Engineer: The target is early nodulin-like protein 8 from Arabidopsis thaliana.

Target sequence: QEIGKVSSTLYKVGDLDAWGIPIDAKVYSKWPKSHSFKIGDSLLFLYPPSEDSLIQVTPSNFKSCNTKDPILYMNDGNSLFNLTQNGTLYFTSANPGHCTKYQKLLVSVGTYSAEAEALSPSSAADAPSYQNAFGSIPLSQKS

Starting minibinder sequence: SLEKRVRRYFKIMLDQILSIGEKEKGNPPYALEKAKKFFEEYADDFLKNAGGKFPKYIEALQELNEALLKDDLEGVLKLAEKYKNQ

Computed backbone of the complex, before any changes:
């Protein structure tokens, strides 16, 4: 009973680099190029909540690293952002110096991603098996 | 280096678990639910993305998982604090 989207993807921003001042200045410019973002997908930003933040900014403020008066501010350390509209989204950190040190992410959301190639409902057959390392460890082994 | 990136990621995960405990300390069952959901979301991905190359992170995640399966929120938070200081 699938209405609208057949599948949605949750992207962990930056993969192993997470959300922060990147070790390599190109982390956040390269990461989005390996993905096709569409309405219904979500971005998940993992960062230490006492040391960092997530803001959405305008295109001009993204370019200038002006972090005052953001469109959206989050500081919970595990920030979920749902992609609900086509267009371009601009993210950075409100923490001083983080944007100028390339903690800045541009995400383009389009309707053309994957709908012709990945929306086949054979996802169970071709999906990476859910082999979560810890989902089934029996508690009885401990006591 | 890979180990440095893995270590940094792992510490962020621990900070999140501790933050869940602090923010939801007035509601332990909800804190536990959030910690389980967080762990399920990140632990497997962490191991796949290179954490699994380092046995100490595998062992640490197994201990955290065991405490979570036992609904031992206090144990989970103590383990997170312990590993954060390593």
């Amino acid at each position: 009973q699938e209405i609208g989207k057949v599948s949605s993807t949750l992207y962990k921003v930056g993969d192993l680099d997470a959300w922060g001042i990147p070790i390599d200045a190109k982390v956040y410019s390269k990461w989005p190029k390996s993905h096709s973002f569409k309405i219904g997908d979500s971005l998940l930003f993992l960062y230490p909540p006492s040391e960092d933040s997530l803001i959405q900014v305008t295109p001009s403020n993204f370019k200038s690293c002006n972090t005052k008066d953001p469109i959206l501010y989050m500081n919970d350390g595990n920030s979920l952002f749902n992609l609900t509209q086509n267009g371009t989204l601009y993210f950075t950190s409100a923490n001083p110096g983080h944007c100028t040190k390339y903690q800045k992410l541009l995400v383009s959301v389009g309707t053309y991603s994957a709908e012709a190639e990945a929306l086949s409902p054979s996802s169970a057959a071709d999906a990476p098996s859910y082999q979560n390392a810890f989902g089934s460890i029996p508690l009885s082994q401990k006591s | 280096s890979l180990e440095k990136r893995v270590r940094r990621y792992f510490k962020i995960m621990l900070d999140q678990i501790l933050s869940i405990g602090e923010k939801e300390k007035g509601n332990p069952p909800y804190a536990l639910e959030k910690a389980k959901k967080f762990f399920e979301e990140y632990a497997d991905d962490f191991l796949k993305n290179a954490g699994g190359k380092f046995p100490k992170y595998i062992e640490a995640l197994q201990e955290l998982n065991e405490a979570l399966l036992k609904d031992d929120l206090e144990g989970v938070l103590k383990l997170a604090e312990k590993y954060k200081n390593q």

Analyst: All structures here are predicted, and the binding outcomes are computed from them, not measured.

Engineer: What happens if the binder takes isoleucine 12 to tryptophan, leucine 61 to isoleucine and glutamate 66 to valine? Ile12 rests on target Leu46, Tyr47 and Pro48, Leu61 meets target Phe134, and Glu66 has no lasting contact.

Analyst: The predicted effect is strongly negative, so the starting design stays. The model cannot place this variant reliably. Tryptophan may be too bulky there, but no single mutation can be blamed.

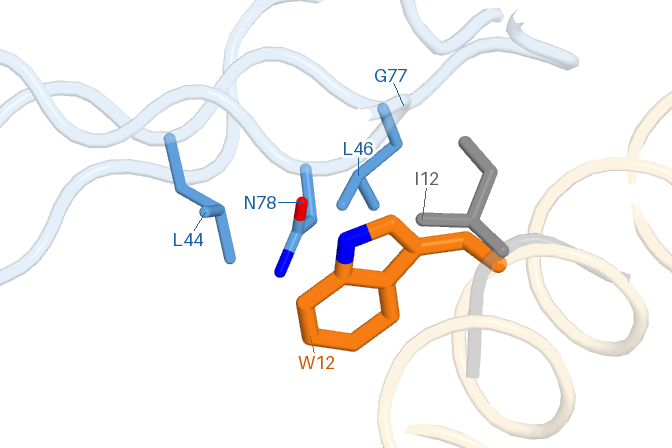
Isoleucine 12 to tryptophan with target Leu44, Leu46, Gly77 and Asn78; the old side chain is gray, the new orange and the target blue. The close-ups each come from a single predicted structure, whose polar contacts are dashed; the description keeps to bonds found in a majority of the models.

Engineer: And leucine 69 to glutamate? Leu69 lies against target Ile137 and Leu139.

Analyst: It is predicted to be slightly advantageous and is carried forward. Glu69 has no regular partner on the target, so the contacts don't explain the gain.

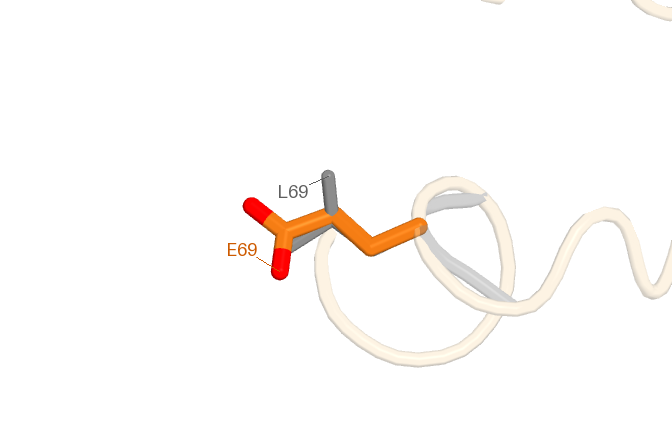
Leucine 69 to glutamate, with no target residue close enough to draw.

Engineer: Consider arginine 5 to lysine, serine 19 to asparagine, phenylalanine 38 to leucine and aspartate 45 to glutamate. On the target, Arg5 touches Leu16 and Ile23 and pairs with Asp17, Ser19 grazes Pro49, Phe38 covers Leu46 and Asn78, and Asp45 pairs with Lys12.

Analyst: This variant is far less likely to bind, by the model, and is dropped. Both salt bridges survive and Asn19 meets target Pro49, but Lys5 and Leu38 give up hydrophobic contacts, and Glu45 approaches the like-charged target Asp15. Either drawback could contribute.

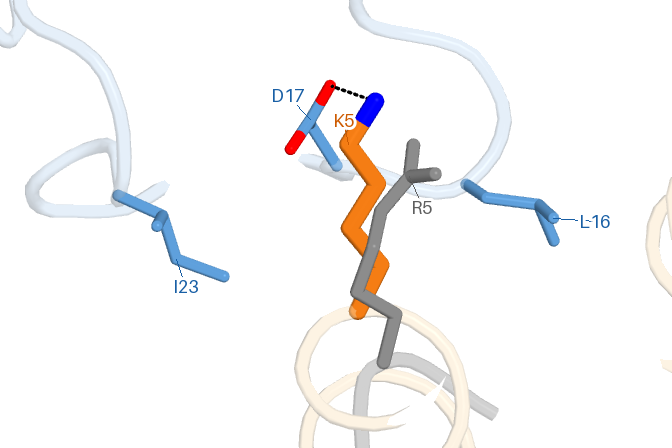
Arginine 5 to lysine, with target Leu16, Asp17 and Ile23.

Engineer: What about glutamine 16 to asparagine, serine 19 to asparagine and asparagine 49 to histidine? Gln16 hydrogen-bonds to the target backbone at Asp76 and Gly77, Ser19 grazes target Pro49, and Asn49 has no consistent contact.

Analyst: The variant is predicted to bind more tightly and becomes the best design so far. In a shifted pose, Asn16 bonds to the backbone of target Tyr47 and Gly77, Asn19 rests on target Pro49, and His49 reaches target Leu16. Binder Asp15 also gains hydrogen bonds to target Ser50. The first helix may fit these loops better, though the mutations share the credit.

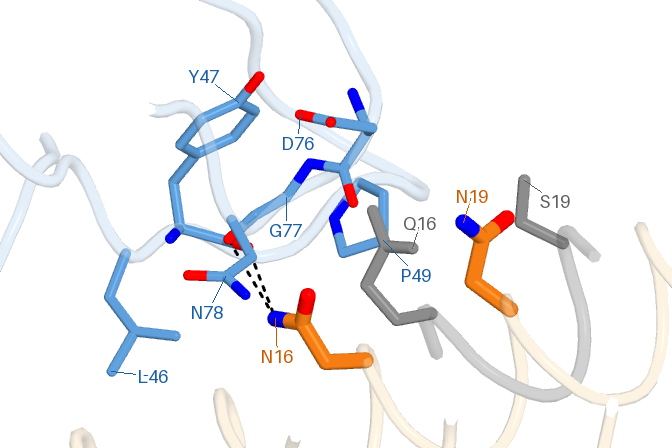
Glutamine 16 to asparagine and serine 19 to asparagine, with target Tyr47, Pro49, Asp76 and Gly77.

Engineer: How does aspartate 45 to glutamate fare alone? Asp45 forms a salt bridge with target Lys12.

Analyst: It is predicted to destabilize the complex, so aspartate stays. Glu45 still touches that lysine but loses the bridge and nears target Asp15. The longer side chain probably brings the negative charges too close.

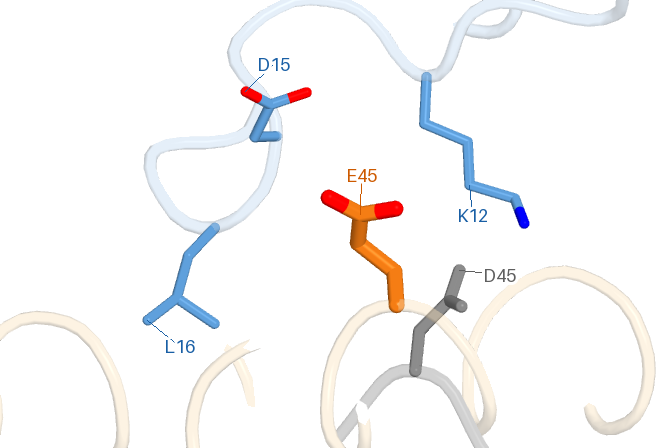
Aspartate 45 to glutamate, with target Lys12, Asp15 and Leu16.

Engineer: And phenylalanine 38 to leucine alone? The ring sits against target Leu46 and Asn78.

Analyst: That is predicted to be very damaging and is not kept. Leu38 holds only target Asn78, the binder moves, and its Ile12 also leaves target Leu46. In this sequence, the ring seems to support the packing around that leucine.

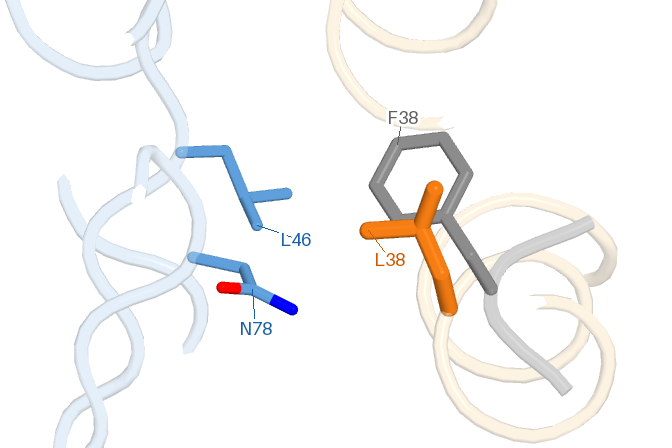
Phenylalanine 38 to leucine, with target Leu46 and Asn78.

Engineer: What of glutamate 41 to isoleucine? Glu41 touches target Leu44 and holds target Lys12 through a salt bridge and a backbone hydrogen bond.

Analyst: The variant is predicted to bind more weakly, and glutamate remains. The pose changes, leaving Ile41 against target Phe134. A hydrocarbon cannot pair with the lysine's charge, which likely contributes.

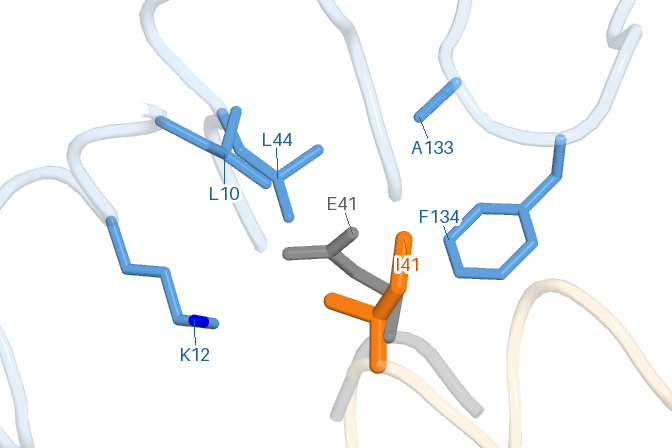
Glutamate 41 to isoleucine, with target Lys12, Leu44 and Phe134.

Engineer: Take asparagine 19 to valine, lysine 23 to serine, leucine 61 to glutamate and glutamate 69 to glutamine. Asn19 meets target Pro49, Lys23 brushes target Asn75, and the others now lack stable contacts.

Analyst: The predicted effect is negative, so none is kept. Val19 retains the proline contact, but the binder shifts, and its Arg8 and Asn16 lose bonds to the backbone of target Asp17 and Gly77, respectively. Those losses may matter, though which mutation causes them is unclear.

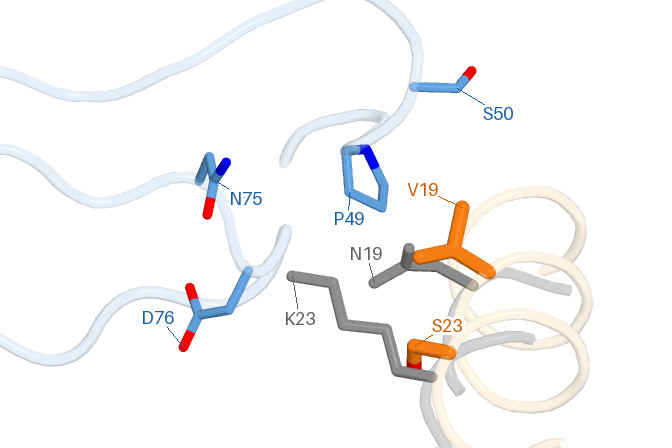
Asparagine 19 to valine and lysine 23 to serine, with target Pro49, Ser50, Asn75 and Asp76.

Engineer: What does arginine 8 to serine do? Arg8 hydrogen-bonds to the backbone of target Asp17.

Analyst: By the model, binding becomes much less likely, and arginine stays. Ser8 makes no lasting contact, and binder Tyr9 and Ile12 lose part of their packing. Serine is probably too short to tether the helix to that loop.

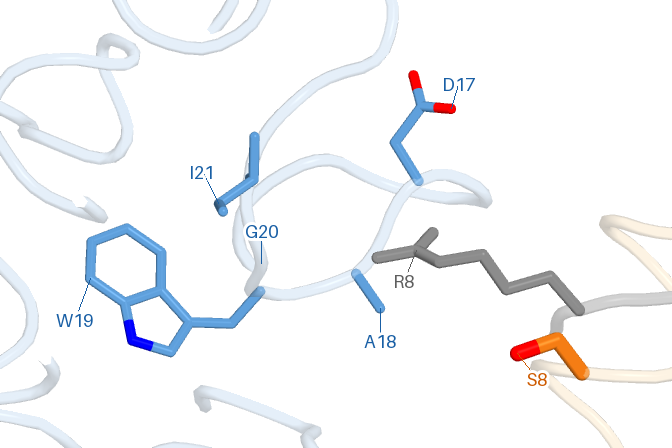
Arginine 8 to serine, with target Asp17 through Ile21.

Engineer: And glutamate 40 to alanine? Glu40 has no regular target partner.

Analyst: The predicted effect is slightly negative, so it is dropped. Ala40 only skims target Gln131, Asn132 and Leu139, which offers no clear explanation.

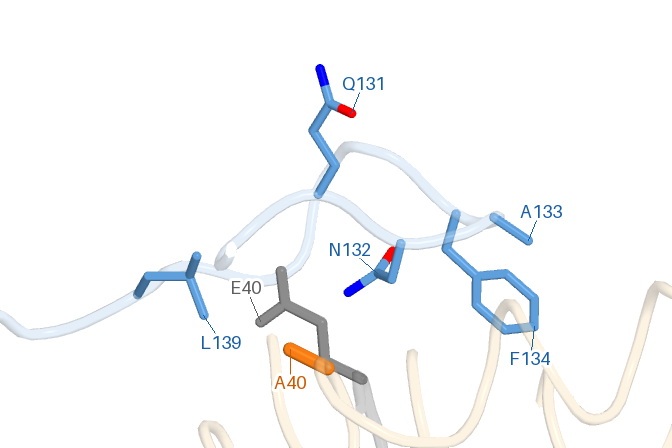
Glutamate 40 to alanine, with target Gln131, Asn132 and Leu139.

Engineer: How about glutamine 62 to tyrosine? Gln62 makes no persistent contact in the best design so far.

Analyst: It is predicted to be tolerated, with no real gain, and is not adopted. Tyr62 doesn't engage the target either, which may be why.

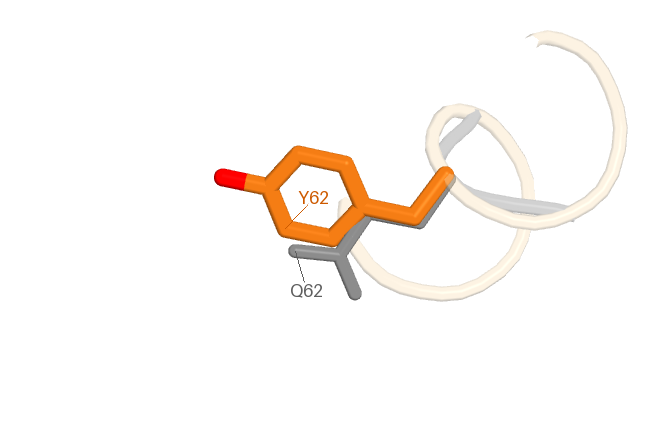
Glutamine 62 to tyrosine, with no target residue near enough to show.

Engineer: What about arginine 5 to lysine by itself? Arg5 lies on target Leu16 and Ile23 and pairs with target Asp17.

Analyst: This variant is predicted to bind more weakly and is set aside. Lys5 keeps the salt bridge and the leucine contact but loses target Ile23. Arginine's reach and broad tip appear to matter beyond its charge.

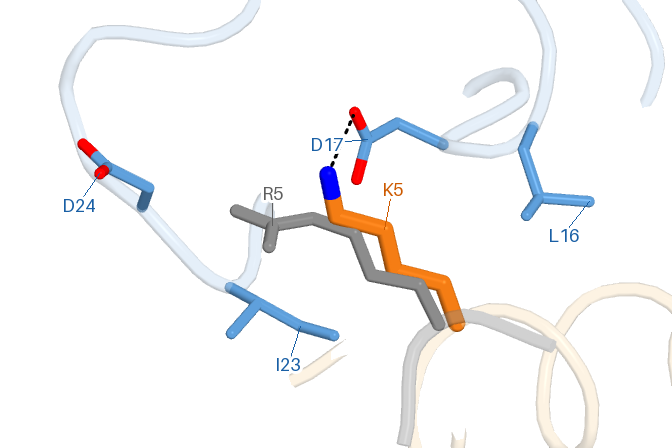
Arginine 5 to lysine, with target Leu16, Asp17, Ile23 and Asp24.

Engineer: Consider lysine 4 to tyrosine, isoleucine 12 to valine, tyrosine 42 to tryptophan and histidine 49 to aspartate. On the target, Lys4 has no fixed partner, Ile12 touches Leu46 through Pro48, and His49 meets Leu16. Tyr42 spans target Lys12, Leu44, Leu46 and Asn78, hydrogen-bonding to the last.

Analyst: The predicted effect is about neutral, so the best design so far stands. Val12 and Trp42 keep their predecessors' partners, Tyr4 gains target Ile23, and Asp49 nearly lets go of target Leu16. Gains and losses could be cancelling.

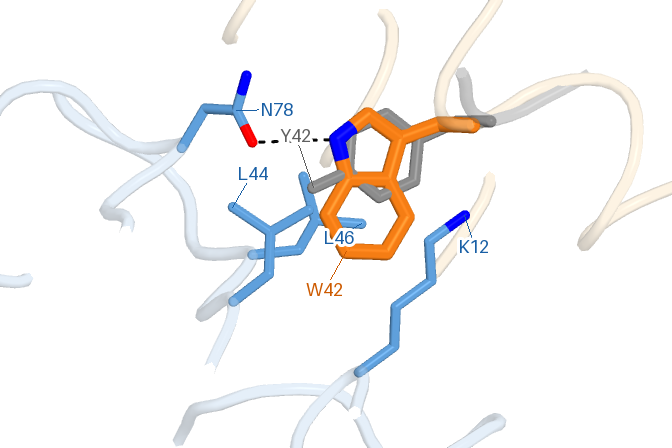
Tyrosine 42 to tryptophan, with target Lys12, Leu44, Leu46 and Asn78.

Engineer: And isoleucine 58 to tryptophan? Ile58 doesn't consistently touch the target.

Analyst: It is predicted to destabilize the complex severely and is discarded. Trp58 reaches target Leu139 and Gln141, but binder Asn16 loses its bond to target Gly77, and binder Phe38 leaves target Asn78. The large ring may disturb the main interface indirectly.

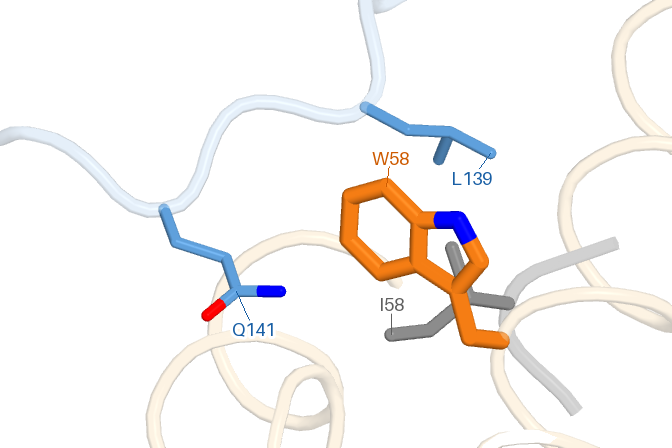
Isoleucine 58 to tryptophan, with target Leu139 and Gln141.

Engineer: What of tyrosine 42 to phenylalanine? Tyr42 bonds to target Asn78 and also touches target Lys12, Leu44 and Leu46.

Analyst: The model makes binding about equally likely, so tyrosine stays. In an altered pose, Phe42 touches only target Leu46, while binder Lys37 gains bonds to the backbone of target Ser129 and Tyr130. The hydroxyl seems dispensable, or its loss is offset.

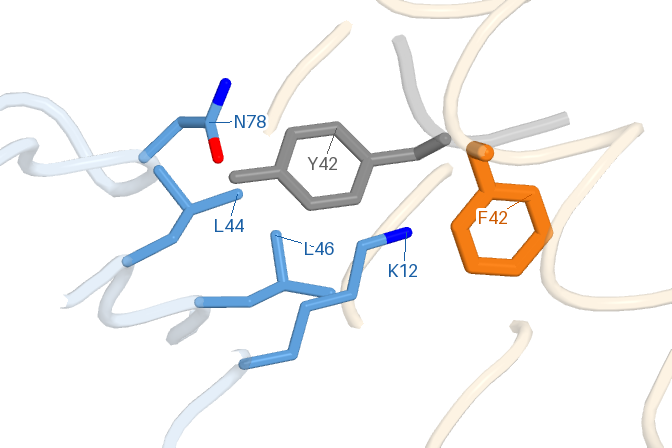
Tyrosine 42 to phenylalanine, with target Lys12, Leu44, Leu46 and Asn78.

Engineer: Take arginine 7 to glutamate, phenylalanine 38 to leucine, tyrosine 42 to methionine and leucine 47 to lysine. Both rings contact target Leu46 and Asn78, while Arg7 and Leu47 have no stable target partners.

Analyst: Together they are predicted to stabilize the complex, and all are carried forward. Met42 rests on target Leu46, which Leu38 only grazes. The binder shifts, its Arg8 gaining a bond to the backbone of target Trp19 and its Asn16 one to target Asn78. Leu38 alone is predicted to be very damaging, so context matters. Flexible methionine may allow a different fit, but its effect is not isolated.

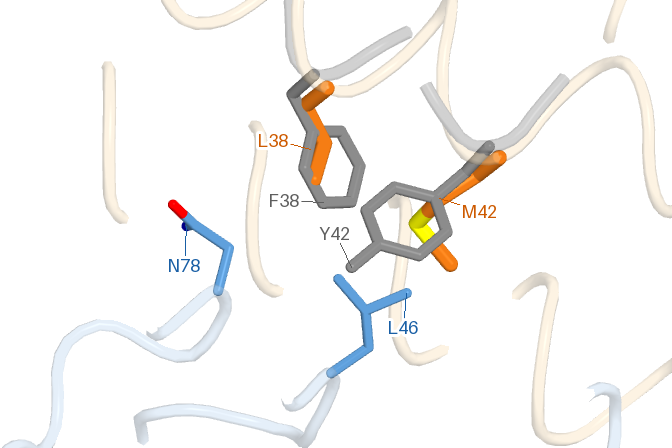
Tyrosine 42 to methionine and phenylalanine 38 to leucine, with target Leu46 and Asn78.

Engineer: How about phenylalanine 46 to valine? Binder Phe46 has no sustained target contact.

Analyst: The predicted effect is slightly positive, and it is kept. Val46 has none either, but binder Glu41 regains the salt bridge to target Lys12 that the previous variant lost. The smaller side chain may help the second helix settle.

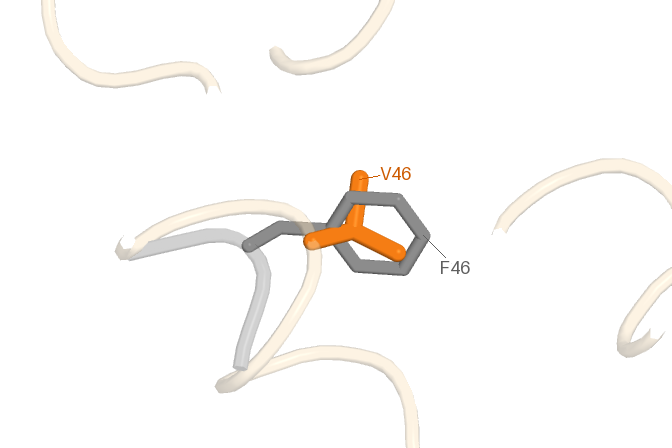
Phenylalanine 46 to valine, with no target residue within drawing range.

Engineer: What about tyrosine 9 to phenylalanine, aspartate 15 to tyrosine and asparagine 19 to methionine? Tyr9 covers target Leu16, Ala18 and Leu46. Binder Asp15 touches target Pro48 and Pro49 and bonds to target Ser50, and Asn19 meets that same Pro49.

Analyst: The combination is predicted to be damaging and is dropped. Phe9 loses target Ala18, Tyr15 retains only target Pro48, and Met19 stays on target Pro49. Losing the serine hydrogen bonds is one plausible cause.

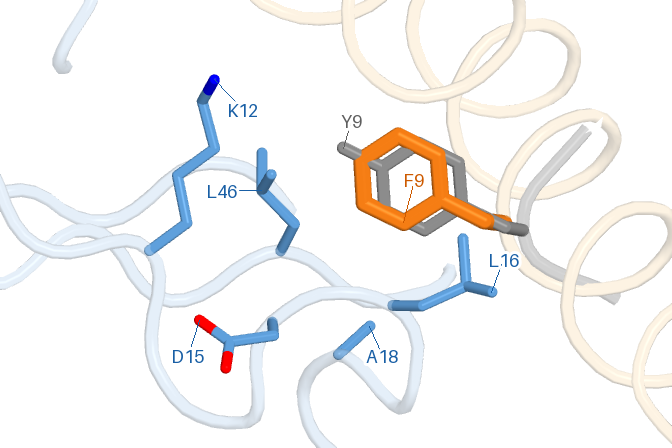
Tyrosine 9 to phenylalanine, with target Leu16, Ala18 and Leu46.

Engineer: And tyrosine 9 to tryptophan, starting from those same contacts?

Analyst: That variant is less likely to bind, by the model, so tyrosine remains. Trp9 keeps those partners and adds target Lys12, but binder Arg8 loses its bonds to the backbone of target Asp17 and Trp19. The larger ring may unsettle its neighbor.

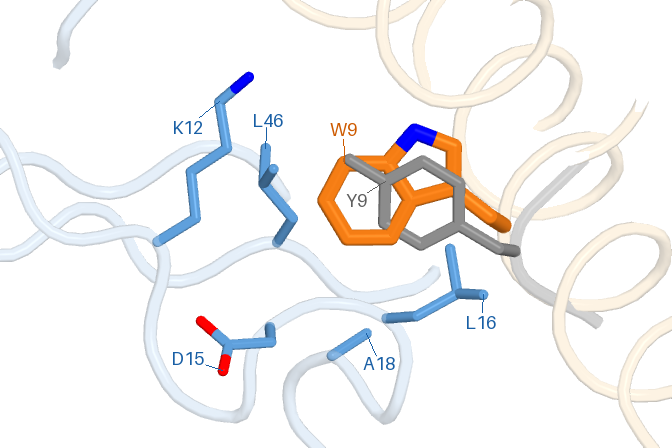
Tyrosine 9 to tryptophan, with target Lys12, Leu16, Ala18 and Leu46.

Engineer: Which design is best overall?

Analyst: The one carrying Glu7, Asn16, Asn19, Leu38, Met42, Val46, Lys47, His49 and Glu69. Its interface is confidently modelled, and it is predicted to be far more likely to bind than the start.

Final sequence: SLEKRVERYFKIMLDNILNIGEKEKGNPPYALEKAKKLFEEMADDVKKHAGGKFPKYIEALQELNEALEKDDLEGVLKLAEKYKNQ

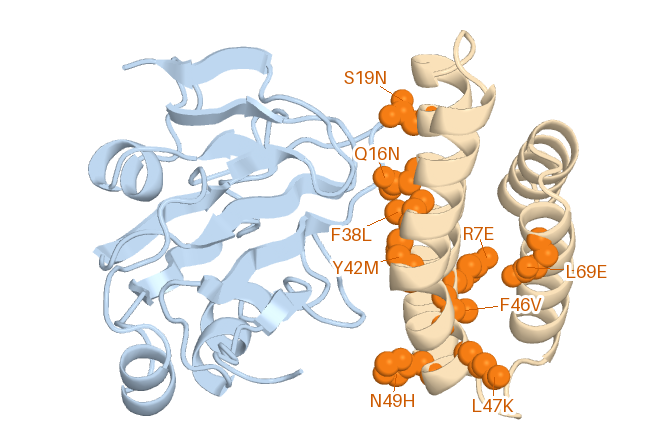
The final complex, with the target pale blue, the binder pale orange and side chains that differ from the start as orange spheres.

Engineer: What does this target want from a binder?

Analyst: The predictions favor a first helix that grips the target's loops. That means arginine at 5 for target Asp17 and Ile23, arginine at 8 to reach the loop backbone, and tyrosine at 9 with a modest aliphatic residue at 12 around target Leu46. Short polar residues follow: Asp15 bonds to target Ser50, Asn16 to target Tyr47, Gly77 and Asn78, and Asn19 lies on target Pro49, though the evidence for these comes from combined mutations.

On the second helix, the predictions favor Glu41 and Asp45 beside target Lys12, and a hydrophobic side chain at 42, not necessarily aromatic, on target Leu46. They disfavor shortening either interface arginine, replacing the acid at 41 with isoleucine, lengthening the one at 45 toward target Asp15, and tryptophan at 9, 58 and possibly 12. Leucine at 38 is favored only in the company of Glu7, Met42 and Lys47, so that position is best judged together with the rest of the sequence.